Mutating a nanobody against sulfur reduction protein DsrE

Target, DsrE: MSDLKLVLHVSEADRWHAALGNLVNLTALDDVPDVRVVANGSAVYVLQGEHDQLSHMAKAAAKGVVFQVCQNSLKAHDIPEKALPEWAATVPNGVLALAEAQQGGFAYIKP

Starting nanobody, numbered sequentially rather than by an antibody scheme: EVQLVESGGGLVQTGDSLRLSCAASGSDSDFWLEAWFRQAPGKQRELVARVEGDDAPSYADFAKVRFTISRDTAKQTVYLQMSSLRPEDTAVYYCAVWDPTGRYWGQGTQVTVSS

Folding the sequences together gives this model.
Amino acid sequence: MSDLKLVLHVSEADRWHAALGNLVNLTALDDVPDVRVVANGSAVYVLQGEHDQLSHMAKAAAKGVVFQVCQNSLKAHDIPEKALPEWAATVPNGVLALAEAQQGGFAYIKP
Amino acid sequence: EVQLVESGGGLVQTGDSLRLSCAASGSDSDFWLEAWFRQAPGKQRELVARVEGDDAPSYADFAKVRFTISRDTAKQTVYLQMSSLRPEDTAVYYCAVWDPTGRYWGQGTQVTVSS
Repeated sequence: MSDLKLVLHVSEADRWHAALGNLVNLTALDDVPDVRVVANGSAVYVLQGEHDQLSHMAKAAAKGVVFQVCQNSLKAHDIPEKALPEWAATVPNGVLALAEAQQGGFAYIKP
Repeated sequence: EVQLVESGGGLVQTGDSLRLSCAASGSDSDFWLEAWFRQAPGKQRELVARVEGDDAPSYADFAKVRFTISRDTAKQTVYLQMSSLRPEDTAVYYCAVWDPTGRYWGQGTQVTVSS
């Protein structure tokens, strides 16, 4: 099993295309690393409703990718937590979640 | 360090049921995601079922009708009830849990379904 730990930081809505490409490649590996995605800023807009990118995120989550959504960003954009899909978790502060993951040995990746 | 011990695997016949258990120890915090995966010979490890917090479980398509994930948080144990087993379910079954520090795997339990 892979010892690699990666945290992908998506802070802008238009970067999900690249982030999802990375997730497809990472989850196709024989030994899938421990991958987290932290979404803050305008990226949180994409995590609601029903659309193709959200379906691709759900597939990544089904392969063990953990999605963490910044509560401060949701509040700033007037998005209620209940609008998020069931596989997405919230964290109080996305920047702190990134820092804590890196202190725990996660490599920081900004797609 | 978190340690996971799977049990309940074995050799069974087509149509039989099994209940797998995964007991966790060594964690100071609650897990926020628990799952079962399986790996058949020559294949990539694949998700069977997962449960996150108090949310409803989700399942891979092959498992939706025949398998049920459940948990007993007081015992820090996650279960996989498997029914109507088929030879293609033959695999090593792994439990996995996640907390803030990472993802943890058990060593696996073999399930073999004979025709």

All structures here are computed, and every outcome comes from comparing predicted interfaces rather than from measurement.

Round 1 makes W98→L and P100→E in the binder's CDR3 loop. W98 rests against target V66, and P100 grazes target R36. The predicted interface is likely worse than that of the running best, here the starting design, so both mutations are dropped. The variant has no reliable placement on the target. Leucine may cover V66 less well, or the loop may miss proline's stiffness.

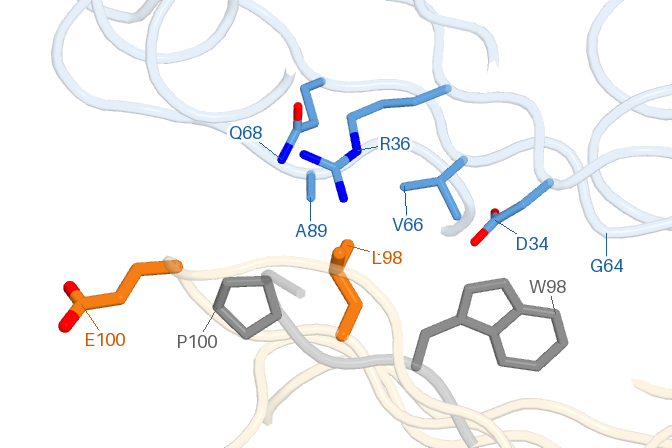
W98→L and P100→E near target R36 and V66, with old side chains gray, new ones orange and target residues blue. Here and below, any dashes link polar atoms that lie close in one sampled model; the text goes by what most predictions agree on, which may be fewer bonds.

Round 2 pairs L33→F in CDR1 with R103→I in CDR3. L33 brushes target V66, while R103 hydrogen-bonds to the backbone of target V32, lies against target D34 and bonds to it through its own backbone. For binding, the pair presumably makes the design inferior to the running best. Its position is uncertain, perhaps because isoleucine cannot replace arginine's side-chain hydrogen bond.

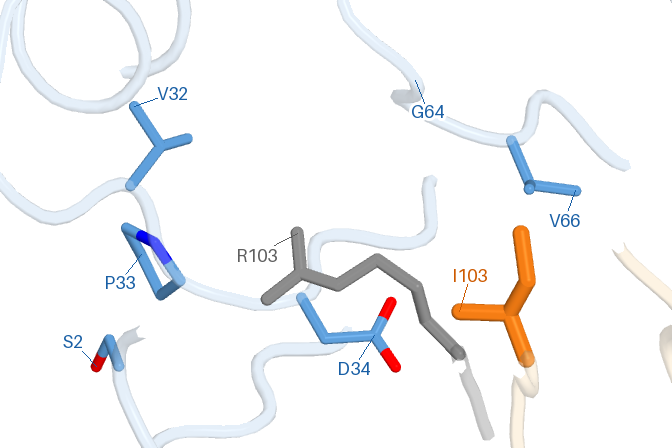
R103→I near target V32, P33 and D34.

Round 3 tries D99→Y and T101→L in CDR3, where the binder's backbone hydrogen-bonds to target R36 and K5, respectively. With these introduced, predicted affinity holds about steady, and the running best stays. Both bonds survive, plausibly because they need no particular side chain. L101 gains contact with target G104, while binder R103 loses its backbone bond to target D34.

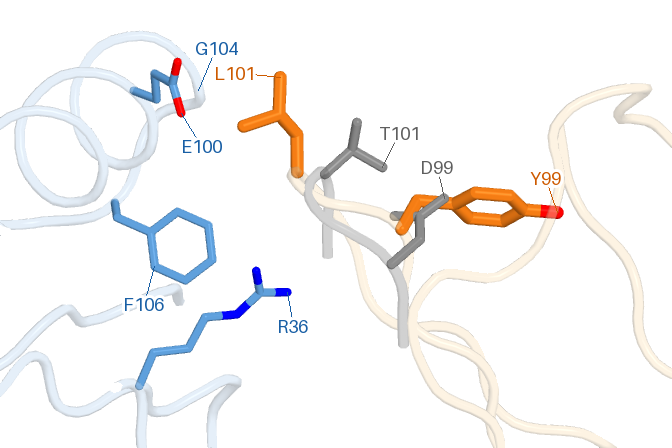
D99→Y and T101→L with target R36, E100, G104 and F106.

Round 4 combines W32→F in CDR1 with A56→K in CDR2. W32 sits against target R36 and V66, and A56 has no consistent contact. If these are applied, binding is expected to go up sharply, so this becomes the running best. F32 keeps only the R36 contact, while K56 lies along target E86 and hydrogen-bonds to the backbone of target A88. Lysine's reach may give CDR2 a new foothold, and the smaller ring may fit more easily, but their shares cannot be separated.

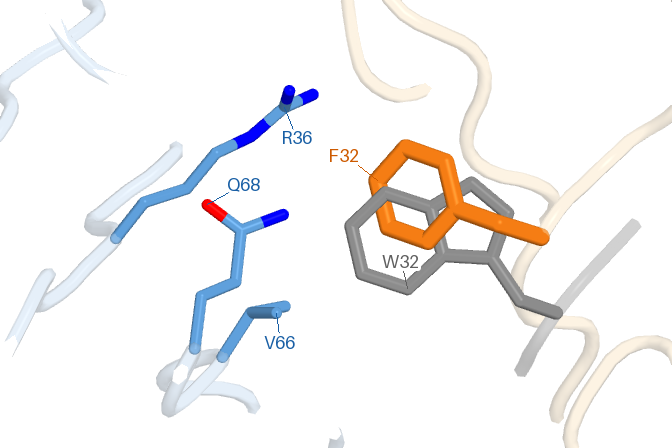
W32→F beside target R36, V66 and Q68.

Round 5 makes F32→E and R103→I. F32 leans on target R36, and R103 now bonds to the backbones of target V32 and P33 as well as holding D34. The predicted interface is likely far worse than that of the running best. No dependable binding position emerges. Glutamate could in principle pair with R36, but apparently cannot make up for removing both the ring and the binder's arginine.

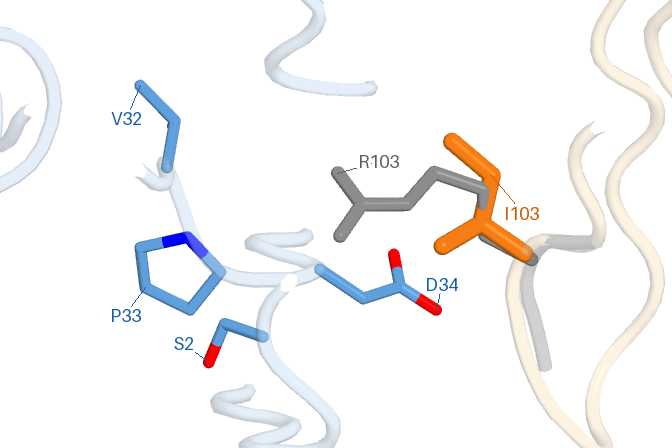
R103→I laid onto the earlier design's pose, near target V32, P33 and D34.

Round 6 puts R50→V and E52→W into CDR2. R50 lies against target W87 and bonds to its backbone, and E52 touches target A89. The resulting binder is presumably much inferior to the running best. It cannot be placed with confidence. Valine lacks arginine's reach and hydrogen-bond donors, and tryptophan may crowd the surface around A89.

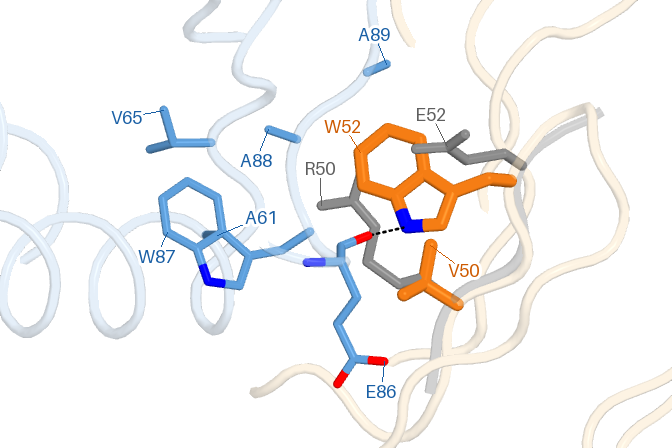
R50→V and E52→W with target E86, W87, A88 and A89.

Round 7 tries S58→D in CDR2 and G102→P in CDR3. S58 contacts target E86, while G102 skims target K5, D34 and R36. With both in place, predicted affinity falls steeply, and the binding geometry is unresolved. Aspartate may repel E86, and proline may force a backbone shape that suits CDR3 poorly.

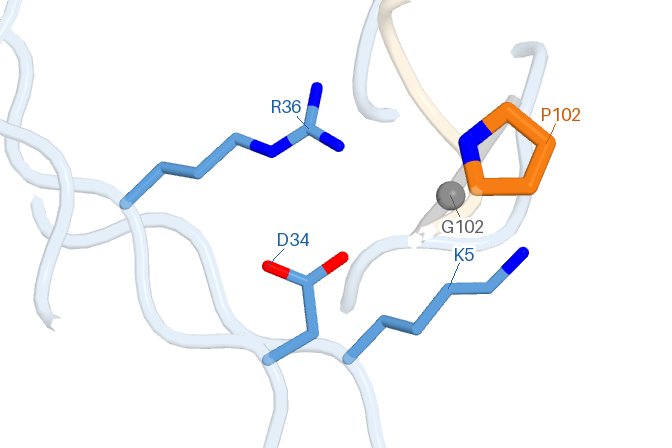
G102→P laid onto the earlier design's pose, near target K5, D34 and R36.

Round 8 makes D55→G in CDR2 and T101→S in CDR3. D55 has no lasting target contact, and T101 bonds through its backbone to target K5. With these applied, binding is expected to go up, and both are carried forward. G55 still has no regular partner and S101 keeps the same bond, so the contacts do not explain the gain.

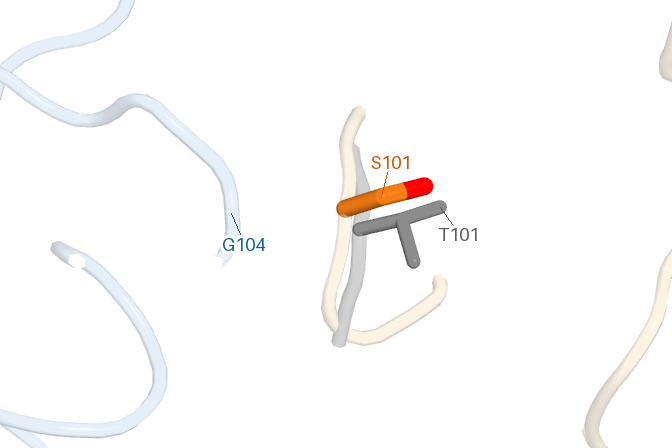
T101→S beside target G104.

Round 9 introduces D99→F and R103→E. The D99 backbone bonds to target R36, and R103 engages target V32, P33 and D34. The modelled interface is likely far poorer than that of the running best, with no trustworthy placement. Since an aromatic residue at 99 is tolerated in round 3, suspicion falls on E103, whose side chain cannot donate bonds to backbone carbonyls and may repel D34.

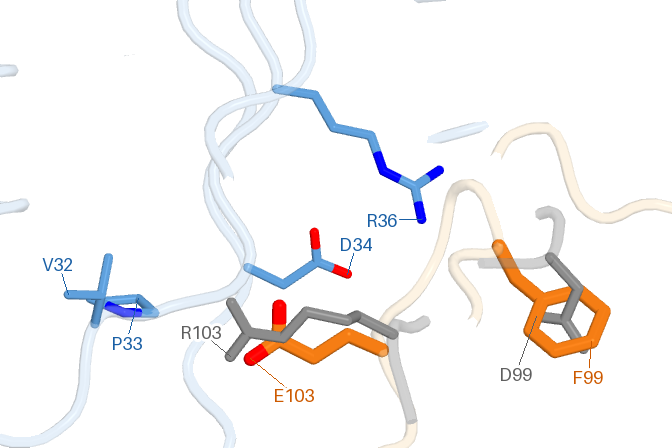
D99→F and R103→E laid onto the earlier design's pose, with target V32, P33, D34 and R36.

Round 10 pairs R50→M with S101→D. In the running best, R50 rests on target W87 and the S101 backbone bonds to target K5. As a binder, the variant is presumably inferior. D101 keeps the bond and M50 touches target W87, A88 and A89, but the nanobody shifts. In its framework, F37 moves from target G64 to A62, Q44 loses a bond to target K63, and L47 trades its backbone bond with target A62 for contact with E86 and W87. The added packing seems a poor exchange for those hydrogen bonds.

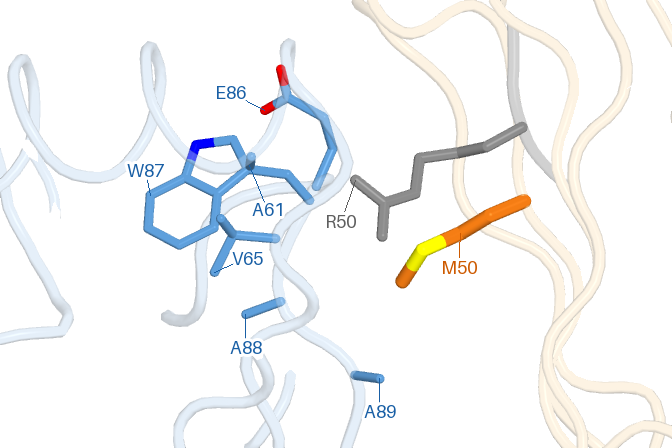
R50→M with target W87, A88 and A89.

Round 11 changes two neighbours, G102→K and R103→I. G102 lightly touches target K5, D34 and R36, and R103 holds target V32 through D34. Once these are introduced, computed affinity drops a long way, and no clear pose remains. Beyond the loss of arginine's bonds, lysine may be unwelcome near the positive K5 and R36.

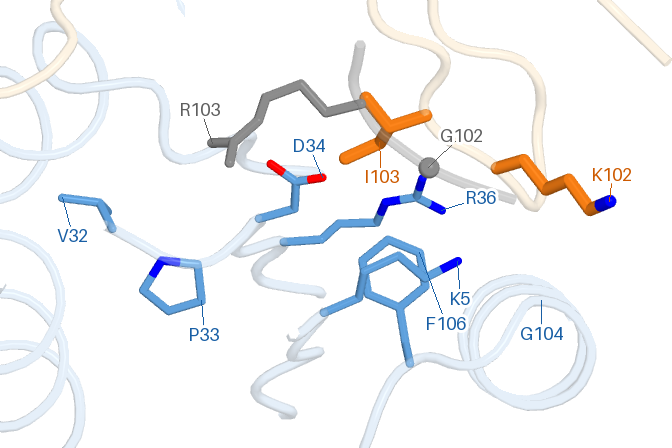
G102→K and R103→I among target K5, V32, P33, D34 and R36.

Round 12 makes D99→Y and P100→Q. D99 has its backbone bond to target R36, and P100 grazes target R36, G104 and F106. If both are applied, binding is expected to stay roughly flat, so neither is kept. Y99 retains the bond, Q100 brushes target R36, E100 and F106, and binder Q44 gains packing against target K63. The side chains at 99 and 100 appear to contribute little directly.

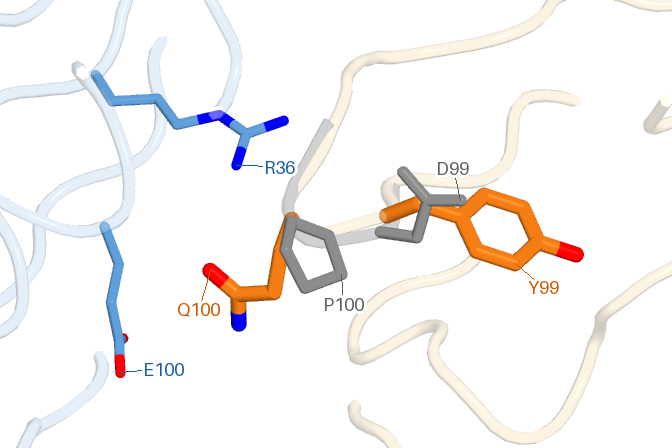
D99→Y and P100→Q near target R36 and E100.

Round 13 tries R50→Y and S58→Y, replacing residues that sit against target W87 and E86, respectively. The predicted interface is likely much worse than that of the running best. The placement is too uncertain to read contacts from, though two bulky rings may not fit where CDR2 meets this target loop.

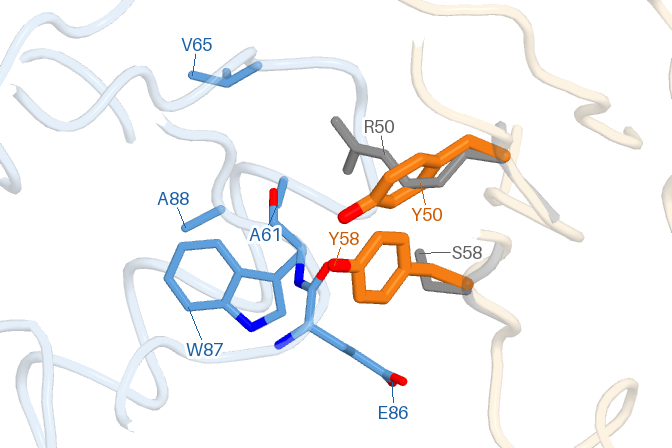
R50→Y and S58→Y laid onto the earlier design's pose, near target E86, W87 and A88.

Round 14 combines P57→T in CDR2 with S101→N. P57 has no regular target partner, and S101 bonds through its backbone to target K5. For binding, the pair presumably makes the design superior, and it becomes the running best. T57 just reaches target E86, and N101 keeps the K5 bond. These contacts hardly account for the gain, although removing proline might let CDR2 settle more comfortably.

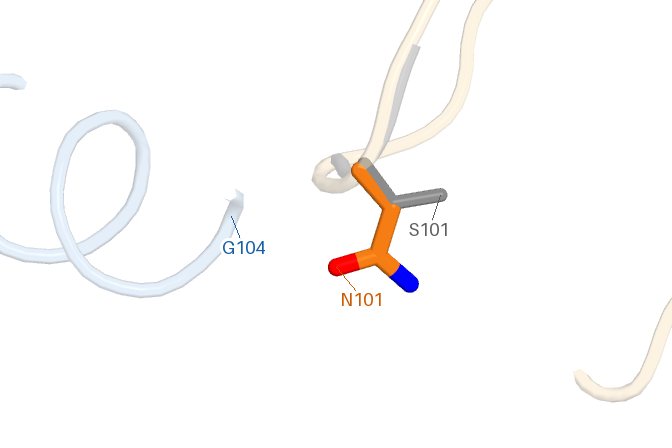
S101→N beside target G104.

Round 15 makes F32→I and R50→S. F32 lies against target R36, while R50 rests on target W87 and bonds to its backbone. With these introduced, predicted affinity falls sharply. I32 only skims target R36 and Q68, and S50 has no stable contact. Binder L33 also leaves target V66, and binder Q44 loses its bond to the backbone of target L29. The smaller side chains probably cannot span the gap, loosening the wider interface.

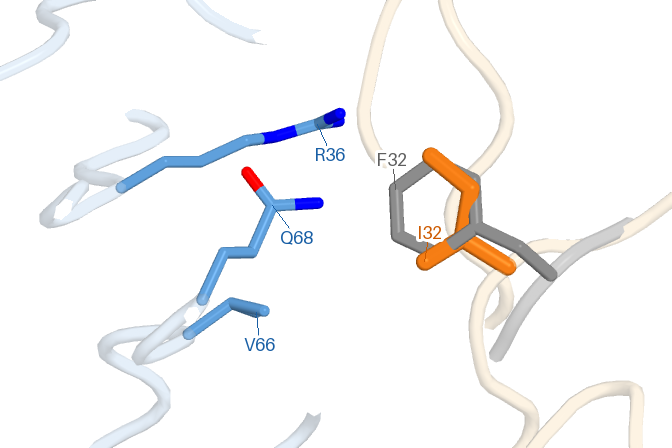
F32→I with target R36, V66 and Q68.

Round 16 tests F32→Y and R50→Y, at the same contacts with target R36 and W87. If these are applied, binding is expected to go down greatly. No convincing pose is found. The added hydroxyl at 32 is the smaller chemical change, and Y50 also features in round 13, which points toward position 50 without isolating it.

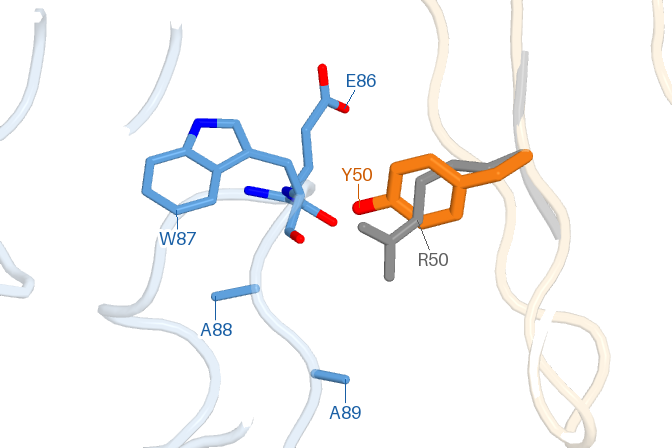
R50→Y laid onto the earlier design's pose, beside target E86, W87, A88 and A89.

Round 17 pairs R50→H with G102→R. R50 holds target W87, and the G102 backbone now bonds to target R36. The computed interface is likely far worse than that of the running best. R102 keeps its backbone bond and H50 touches target W87 and A89, but the nanobody shifts. Binder F37 moves from target G64 to A62, binder L47 meets target E86 and W87, and binder Q44 loses its bonds to target T27 and L29. The resemblance to round 10 suggests that R50 helps set the whole binder's orientation.

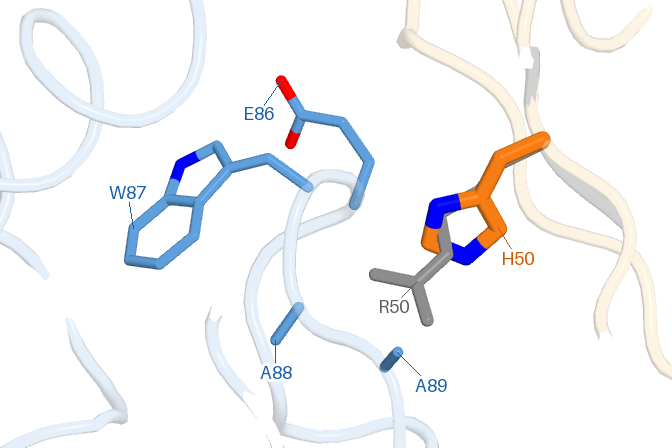
R50→H with the old binder laid onto the new pose, near target W87 and A89.

Round 18 makes E52→D and S58→P in CDR2, where E52 contacts target A89 and S58 contacts target E86. The changes presumably leave the binder inferior to the running best. D52 loses A89 and merely brushes E86, while P58 still lies against E86. Aspartate may be too short, and proline may strain the local backbone.

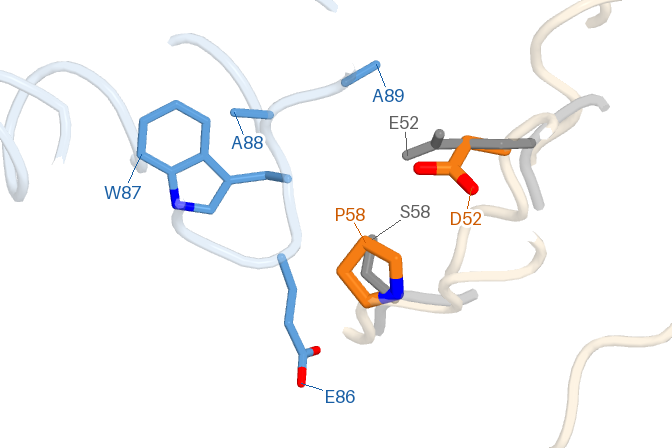
E52→D and S58→P with target E86 through A89.

Round 19 tries S58→A and R103→M. S58 touches target E86, and R103 bonds to target V32, P33 and D34. With both introduced, modelled affinity falls steeply, and the binder has no assured position. Methionine offers much of arginine's length without its charge or donors, so length alone seems insufficient, although the lost serine hydroxyl may also matter.

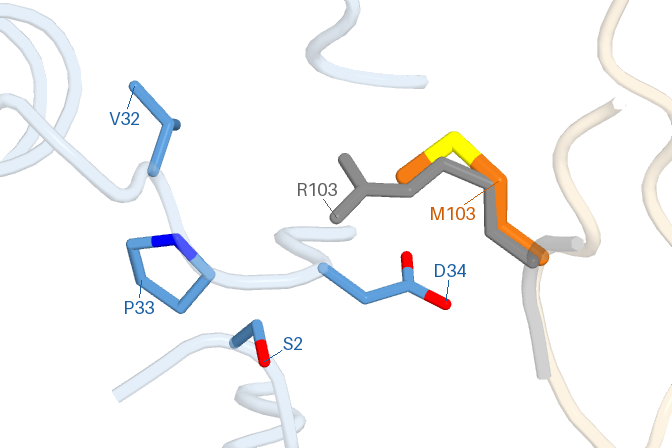
R103→M near target S2, V32, P33 and D34.

The best design overall comes from round 14. It carries W32→F, D55→G, A56→K, P57→T and T101→N, has a confidently modelled interface, and is predicted to bind far better than the start.

Final nanobody: EVQLVESGGGLVQTGDSLRLSCAASGSDSDFFLEAWFRQAPGKQRELVARVEGDGKTSYADFAKVRFTISRDTAKQTVYLQMSSLRPEDTAVYYCAVWDPNGRYWGQGTQVTVSS

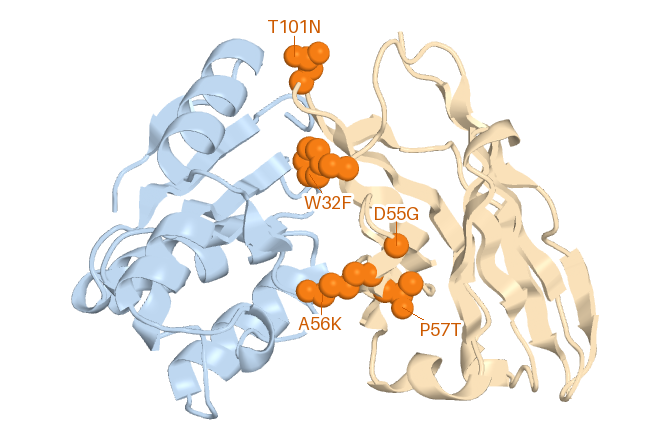
The final complex, with the target pale blue, the binder pale orange and side chains that differ from the start as orange spheres.

Against DsrE, the predictions favor a binder that hydrogen-bonds to exposed backbone in two target loops. Binder R103 reaches target V32 and P33 while lying on D34, and binder R50 and K56 reach target W87 and A88. Long, positive hydrogen-bond donors appear to suit these sites. Every variant lacking either arginine fares worse, though each also carries a second mutation. Nearby, binder E52 contacts target A89, and target E86 meets the small binder S58 and forms a salt bridge with binder K64.

Between those loops, the favored design sets hydrophobic side chains against the target: binder F32 on R36, L33 and W98 on V66, F37 on G64, and L47 on A62, with which it also shares a backbone bond. The polar binder Q44 adds bonds to target T27, L29 and K63. CDR3 uses its own backbone at 99, 101 and 102 to hold target R36 and K5, which leaves some side-chain freedom at 99 and 101, while glycine remains the preferred residue at 102.

The predictions argue against replacing R50 or R103, against bulk or proline at 58 and 102, and against acidic residues facing target D34 or E86. They also disfavor extra packing bought at the cost of the framework's hydrogen bonds.